# A nanobody against an antibiotic biosynthesis monooxygenase

The starting design is a nanobody (VHH) that lies across a largely helical surface of an antibiotic biosynthesis monooxygenase from Alphaproteobacteria. All the complexes here are modelled, so structures and outcomes alike are predictions rather than measurements.

Target: MSKHALFLHHRTKPGARDAVQQVWQKHMQPAIEANEGHEVYVYSFGIGPDTICAFQVYGSAEDANAFLKIPAYLAYELEVAPLLDGPPHVEVLRPQWIKGKSFAQPGPVKL

Starting design: QVQLQESGGGLVQAGSSLRLACAATGSISEPELNGWYRQAPGKQRGMVAIIDSDGNEGYADSVKGRFTISRDNAKNTVYLQMNSLKPEDTATYYCHALFLDEDDEDGEPGFYWGQGTQVTVSS

The predicted pose of the binder on its target:
Amino acid sequence: MSKHALFLHHRTKPGARDAVQQVWQKHMQPAIEANEGHEVYVYSFGIGPDTICAFQVYGSAEDANAFLKIPAYLAYELEVAPLLDGPPHVEVLRPQWIKGKSFAQPGPVKL
Amino acid sequence: QVQLQESGGGLVQAGSSLRLACAATGSISEPELNGWYRQAPGKQRGMVAIIDSDGNEGYADSVKGRFTISRDNAKNTVYLQMNSLKPEDTATYYCHALFLDEDDEDGEPGFYWGQGTQVTVSS
Repeated sequence: MSKHALFLHHRTKPGARDAVQQVWQKHMQPAIEANEGHEVYVYSFGIGPDTICAFQVYGSAEDANAFLKIPAYLAYELEVAPLLDGPPHVEVLRPQWIKGKSFAQPGPVKL
Repeated sequence: QVQLQESGGGLVQAGSSLRLACAATGSISEPELNGWYRQAPGKQRGMVAIIDSDGNEGYADSVKGRFTISRDNAKNTVYLQMNSLKPEDTATYYCHALFLDEDDEDGEPGFYWGQGTQVTVSS
């Protein structure tokens, strides 16, 4: 099976980026941590104040589809929508080459 | 290939009702999530209502109690009933759908938009 990736770009309402992250931490983070179908997940703030990007790699399209139908995804979508400025931009990608380091556990980036 | 087509827009007086429909063609499965979004000139497209395959609904605060989203799965169609329309509801309304291809191991999740239908509410 070919690996699949999703690139999501969210524009938040002015001043709402931390609130969006809190909704994500509530619904999405536990589901992602439990999901063996995710091979990579990177949750990033854009350098500007009102953007969030999420880059994800799955082992297959089947794994991607399975994650998108979990109840936590709908709960996230409903709670986060009033904090966003427009729908997310979603791009479906096929990784052609990957380099990465081993990480011991998922978690917040240490500053 | 999935295509979404909106209908039911128009010019109406404030206080009137309209029902928008969005028919999906080219799909062999039911959508996992449907939504209605709207965009007024100079603004970004914003969520109005969403509904999932289990029938759970969500609404923007500005339309709660006035708008109702519903689905007819036999027709692969989602509706937006808009009651007590106000001039600030004037916008292009876009249908959105998420389709999952559970029968194809290599099938991608599909994020689709319709072309939009204009709703204009005069005072």

Numbering is sequential along each chain, without an antibody scheme. CDR3 covers target N65, L68 and K69 and reaches strand residue V90, while CDR1 also meets K69. CDR2 rests on target L74, E77 and L78. Framework residues Y37, R45 and W113 gather around target loop residue P87. Mutations are always in the binder.

## CDR3 and the surface around target L68

Put simply, G107S with P109V makes this binder stick less tightly in the prediction. In CDR3, the backbone of G107 hydrogen-bonds to target N65, and P109 lies against target L68. The variant has no reliable pose, perhaps because the loop needs glycine's flexibility. The starting design remains the best design so far.

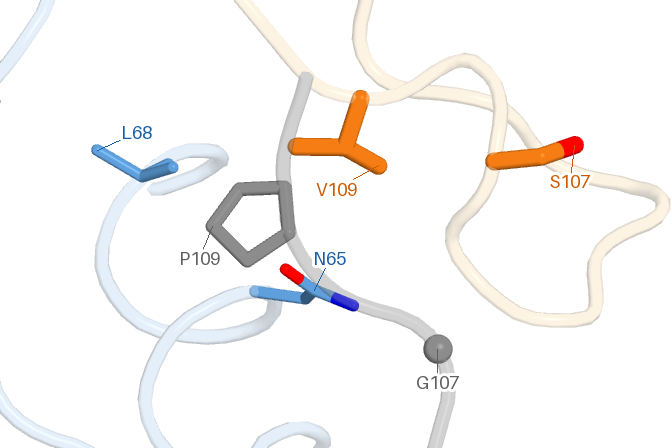
P109V and G107S by target N65 and L68, with old side chains gray, new ones orange and target residues blue. Here and below, any dashes link polar atoms that lie close in one sampled model; a bond that most other predictions lack is treated as absent in the text.

Honestly, the E57I and L98D mutant looks like a predicted step backward. E57 in CDR2 only grazes target L78, but L98 in CDR3 sits against target L68. Burying a charge beside that leucine could explain why no dependable complex emerges.

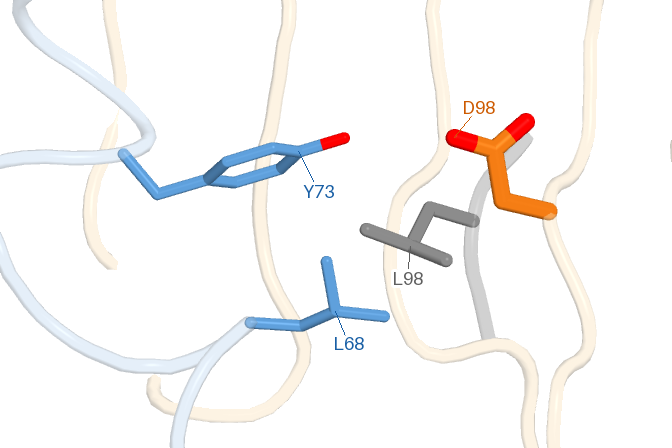
L98D with target L68 and Y73.

The computed verdict on L100D with E108V is reduced binding. L100 covers target N65, L68 and K69, while E108 hydrogen-bonds to target H4, touches V92 and forms a salt bridge with R94. Both CDR3 side chains change character, and the uncertain pose leaves their effects unresolved.

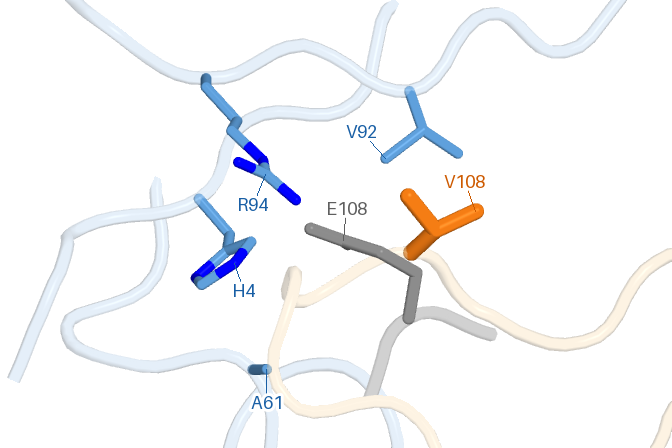
E108V with target H4, A61, V92 and R94.

For the D101I and E105D variant, predicted binding shows a loss relative to the best design so far. In CDR3, D101 hardly reaches target N65, and E105 sits near the like charge of target E62. Aspartate keeps that charge. These marginal contacts do not explain why the placement becomes unreliable.

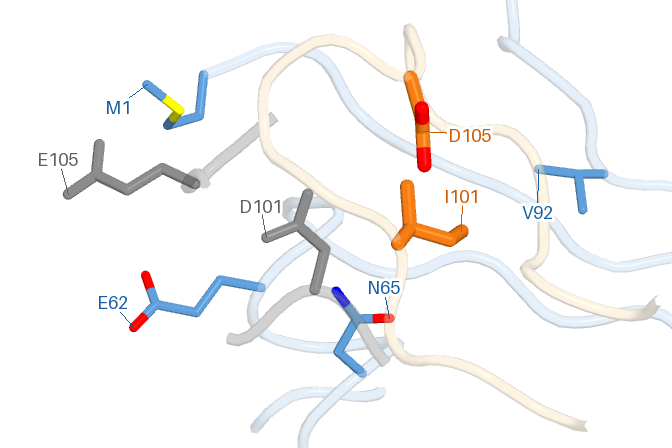
D101I and E105D laid onto the earlier pose, with target M1, E62, N65 and V92.

Put simply, G107S with E108I is expected to loosen the binder's hold. Isoleucine cannot make glutamate's polar bonds to target H4 and R94, and serine may constrain the backbone facing target N65. No convincing pose is found.

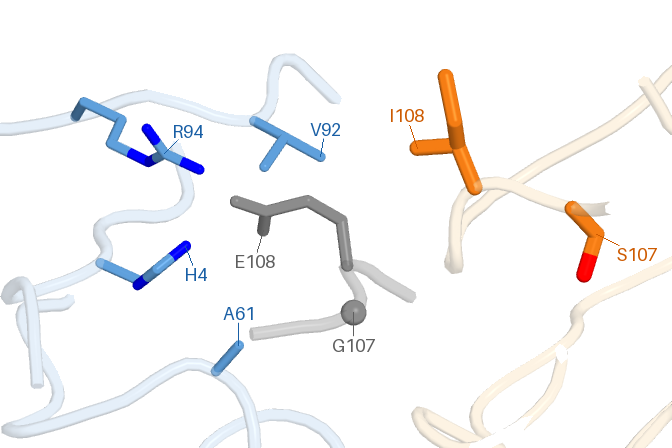
E108I and G107S laid onto the earlier pose, with target H4, A61, V92 and R94.

Honestly, the G107N and P109H mutant looks like a setback in the model, with no settled position on the target. Larger, polar side chains replace the glycine at target N65 and the proline on target L68. Every variant that replaces G107 fares worse, though none changes it alone.

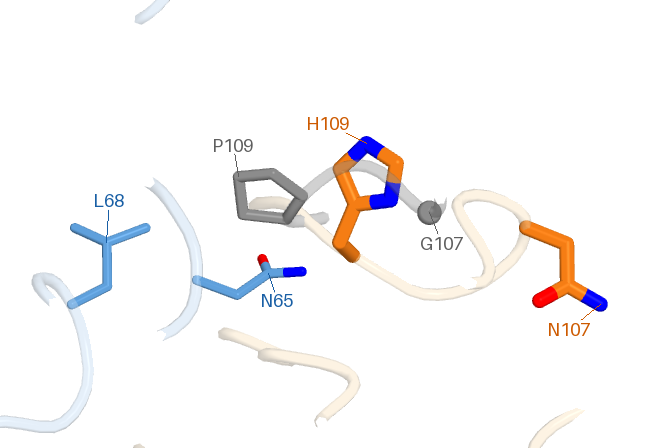
P109H and G107N laid onto the earlier pose, with target N65 and L68.

The verdict on L100N with P109L is weaker predicted binding. Both original residues touch target L68, so this pair reshapes two sides of one patch. With the pose in doubt, neither mutation can be singled out.

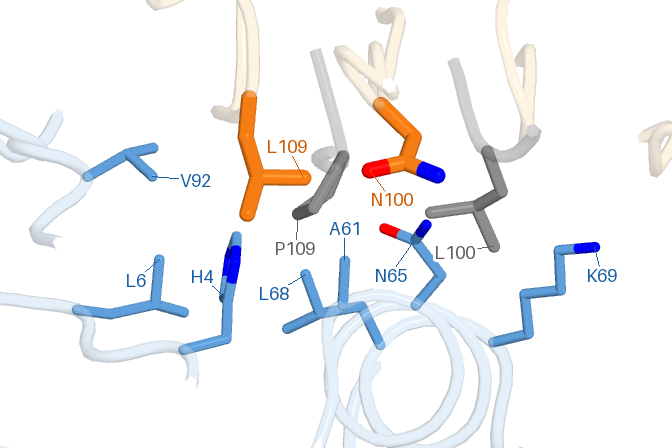
P109L and L100N with target H4, L6, A61, N65, L68, K69 and V92.

Modelled binding for the L100F and F111L variant falls short of the best design so far. A bulky ring replaces the leucine beside target K69, while CDR3 loses the ring resting on target V90. Both sites stay hydrophobic, yet the model cannot place the binder securely.

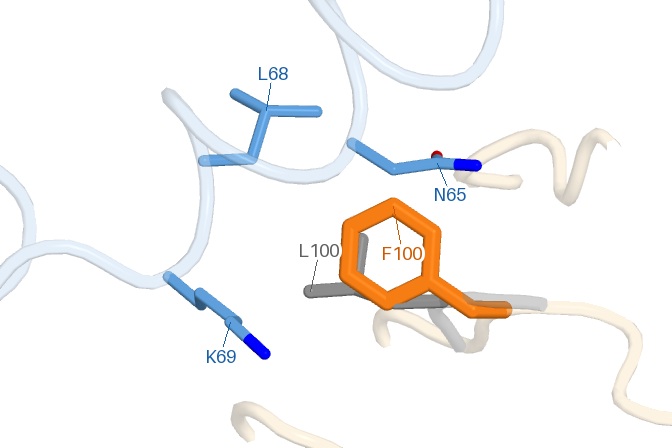
L100F laid onto the earlier pose, with target N65, L68 and K69.

## CDR2, the neighbouring loops and the helical face

Put simply, D52F with G58L lowers the predicted grip. In CDR2, D52 lies against target L74, and G58 just brushes target L78. Hydrophobic groups might seem to suit those leucines, but no trustworthy pose results, possibly because these are too bulky.

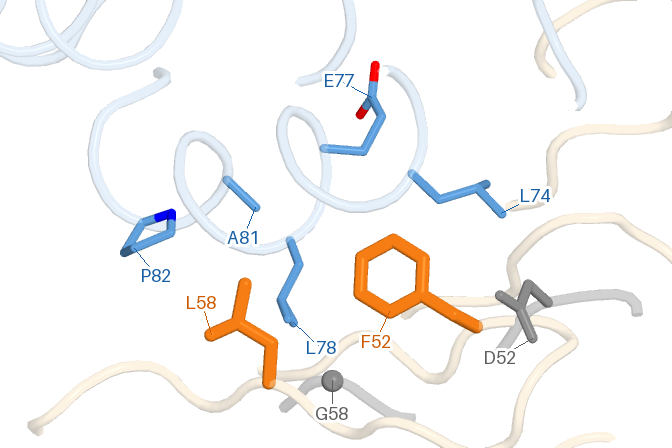
D52F and G58L with target L74, E77, L78, A81 and P82.

Honestly, the L100I and F111I mutant looks like a computed step down, and its docking is uncertain. Isoleucine branches near the backbone, which may fit poorly where leucine meets target L68 or phenylalanine meets target V90.

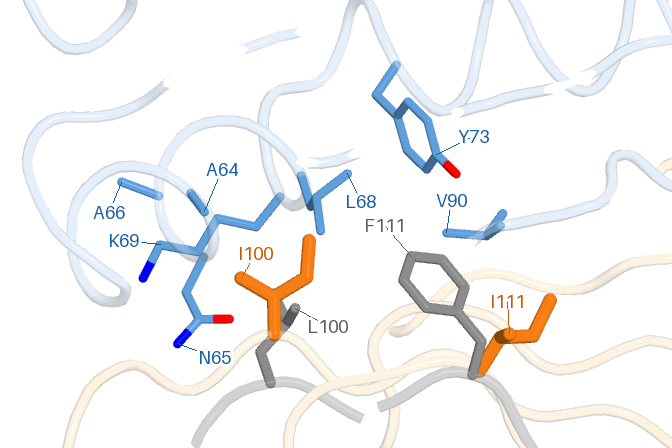
L100I and F111I laid onto the earlier pose, with target A64, N65, A66, L68, K69, Y73 and V90.

The predicted verdict on I50E, L100I and D106Y is reduced binding, without a credible pose. I50 in CDR2 contacts target E77 and L78, so glutamate there could bring repulsion and lose hydrophobic contact. L100I also alters the side chain on target L68, while D106 in CDR3 starts with only glancing contacts.

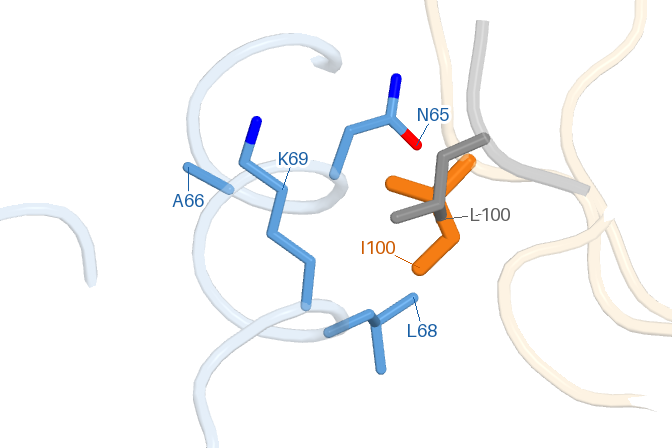
L100I laid onto the earlier pose, with target N65, A66, L68 and K69.

For the N56V and D101H variant, the computed result is a loss in binding. N56 in CDR2 rests on target L74, and D101 skims target N65. Neither contact clearly explains the poorly defined complex. The starting design still leads.

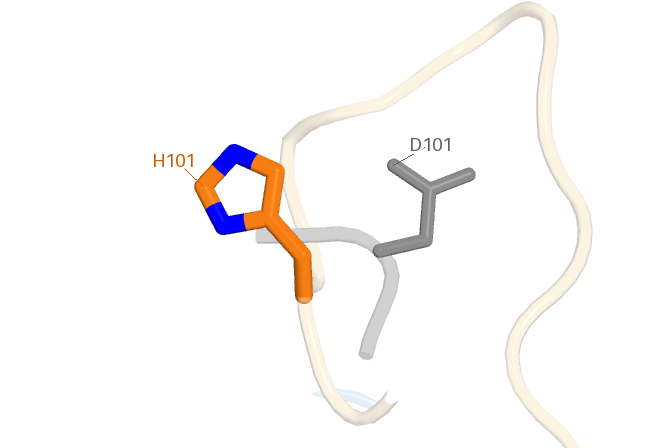
D101H laid onto the earlier pose, with no target residue close enough to draw.

Put simply, E32L with G58N makes this binder stick more tightly in the prediction. In CDR1, position 32 gives up target K69 for light contact with L68 and L74. N58 hydrogen-bonds to the backbone of target L78 and lies against P82, a plausible anchor that glycine lacks. Binder I50 gains target A81, D52 shifts from target L74 to L78, and D106 pairs with target R94, while E108 stops packing against target H4. Both mutations carry forward.

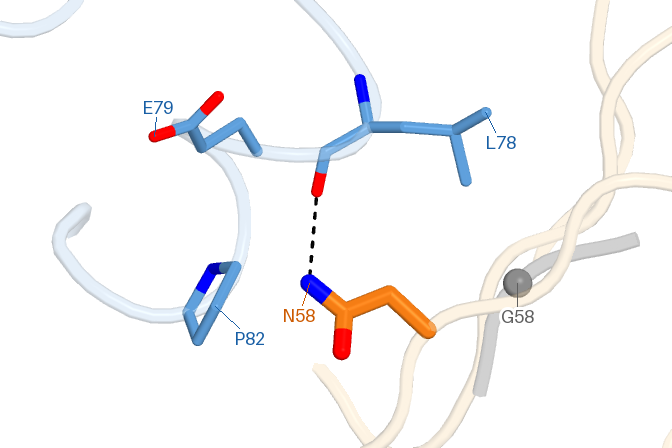
G58N with target L78, E79 and P82.

Honestly, the D52T and E57T mutant looks like a predicted improvement. Where D52 contacts only target L78, T52 spans both L74 and L78, and a small, uncharged side chain probably suits that leucine pair. Position 57 stays marginal, and binder L98 picks up target Y73. This becomes the best design so far.

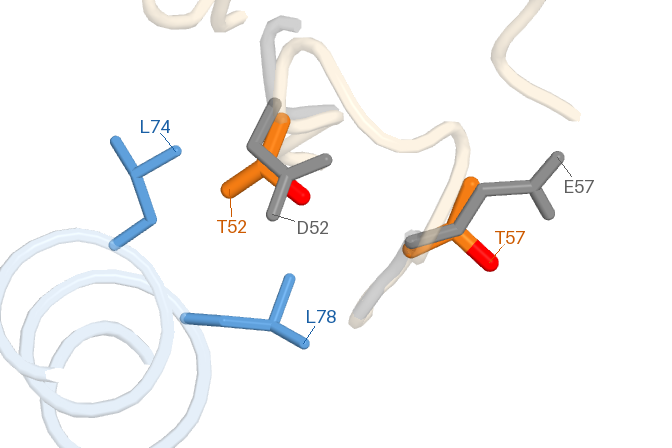
D52T and E57T with target L74 and L78.

## CDR3 from target E62 to Y73

The computed verdict on S53N, L100D and P109V is improved binding. D100 trades leucine's broader coverage for a salt bridge with target K69. V109 touches target L68 more lightly than proline, and position 53 in CDR2 stays at the fringe of target L74. Binder L32 settles onto L74, while L98, E108 and F111 loosen from target Y73, V92 and V90 respectively. All three mutations are kept. L100D and P109V each appear in earlier losing pairs, so their value may depend on the surrounding residues.

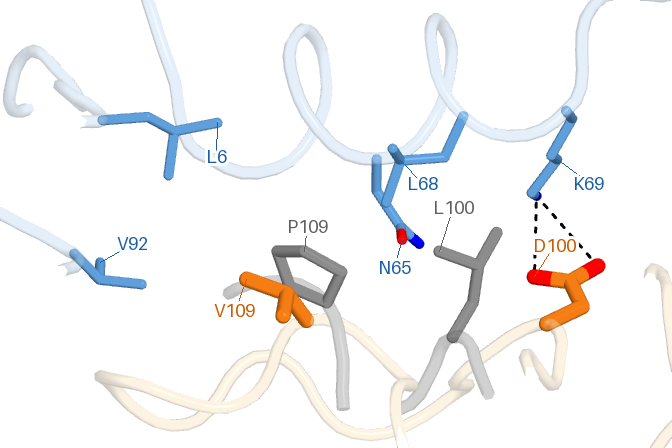
L100D and P109V with target L6, N65, L68, K69 and V92.

For the D101V and F111Y variant, predicted binding shows a gain over the best design so far. Position 101 makes no lasting contact before or after. F111 only skims target Y73, whereas Y111 hydrogen-bonds to it and regains target V90, suggesting that a ring with a hydroxyl suits this site. Both mutations are kept, although binder D106 now sits near the like charge of target E62.

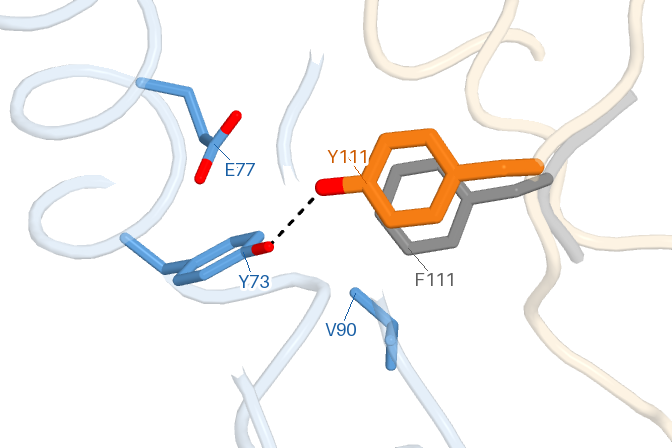
F111Y with target Y73, E77 and V90.

Put simply, P31I, D106G and E108V leave predicted binding about as before. Position 31 in CDR1 stays off the target, and position 108 only brushes target N65 either way. Glycine removes the charge near target E62 and binder L98 regains target Y73, without a clear net benefit. These mutations are not kept.

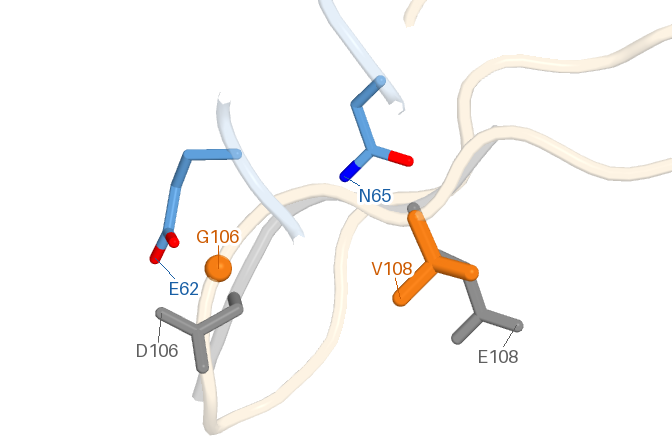
D106G and E108V with target E62 and N65.

## The whole interface

The best design overall carries E32L, D52T, S53N, E57T, G58N, L100D, D101V, P109V and F111Y. It is predicted to bind far better than the start, with a confidently modelled interface.

Final design: QVQLQESGGGLVQAGSSLRLACAATGSISEPLLNGWYRQAPGKQRGMVAIITNDGNTNYADSVKGRFTISRDNAKNTVYLQMNSLKPEDTATYYCHALFDVEDDEDGEVGYYWGQGTQVTVSS

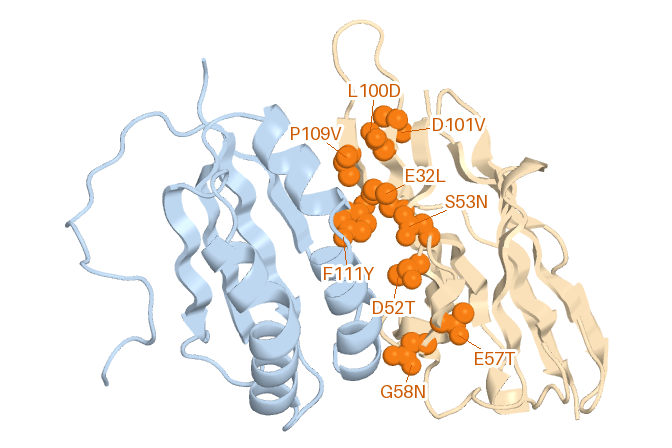
The final complex, with the target pale blue, the binder pale orange and side chains that differ from the start as orange spheres.

The predictions favor moderately sized, uncharged side chains along target L74, L78 and A81, supplied by binder L32, I50 and T52. Beside them, binder N58 bonds to the target's L78 backbone, while framework M47 covers target A81 and P82, and Y37 and W113 hold target P87.

In CDR3, they favor an acid at 100 for target K69 and tyrosine at 111 for target Y73 and V90. In the final model, the backbones of G107 and V109 both bond to target N65, and V109 also nestles against target L68 and K69.

The predictions disfavor variants that replace G107, put acids at 50 or 98, add large hydrophobic groups at 52 and 58, or remove the ring at 111. Every variant combines mutations, so these preferences for single positions remain inferences.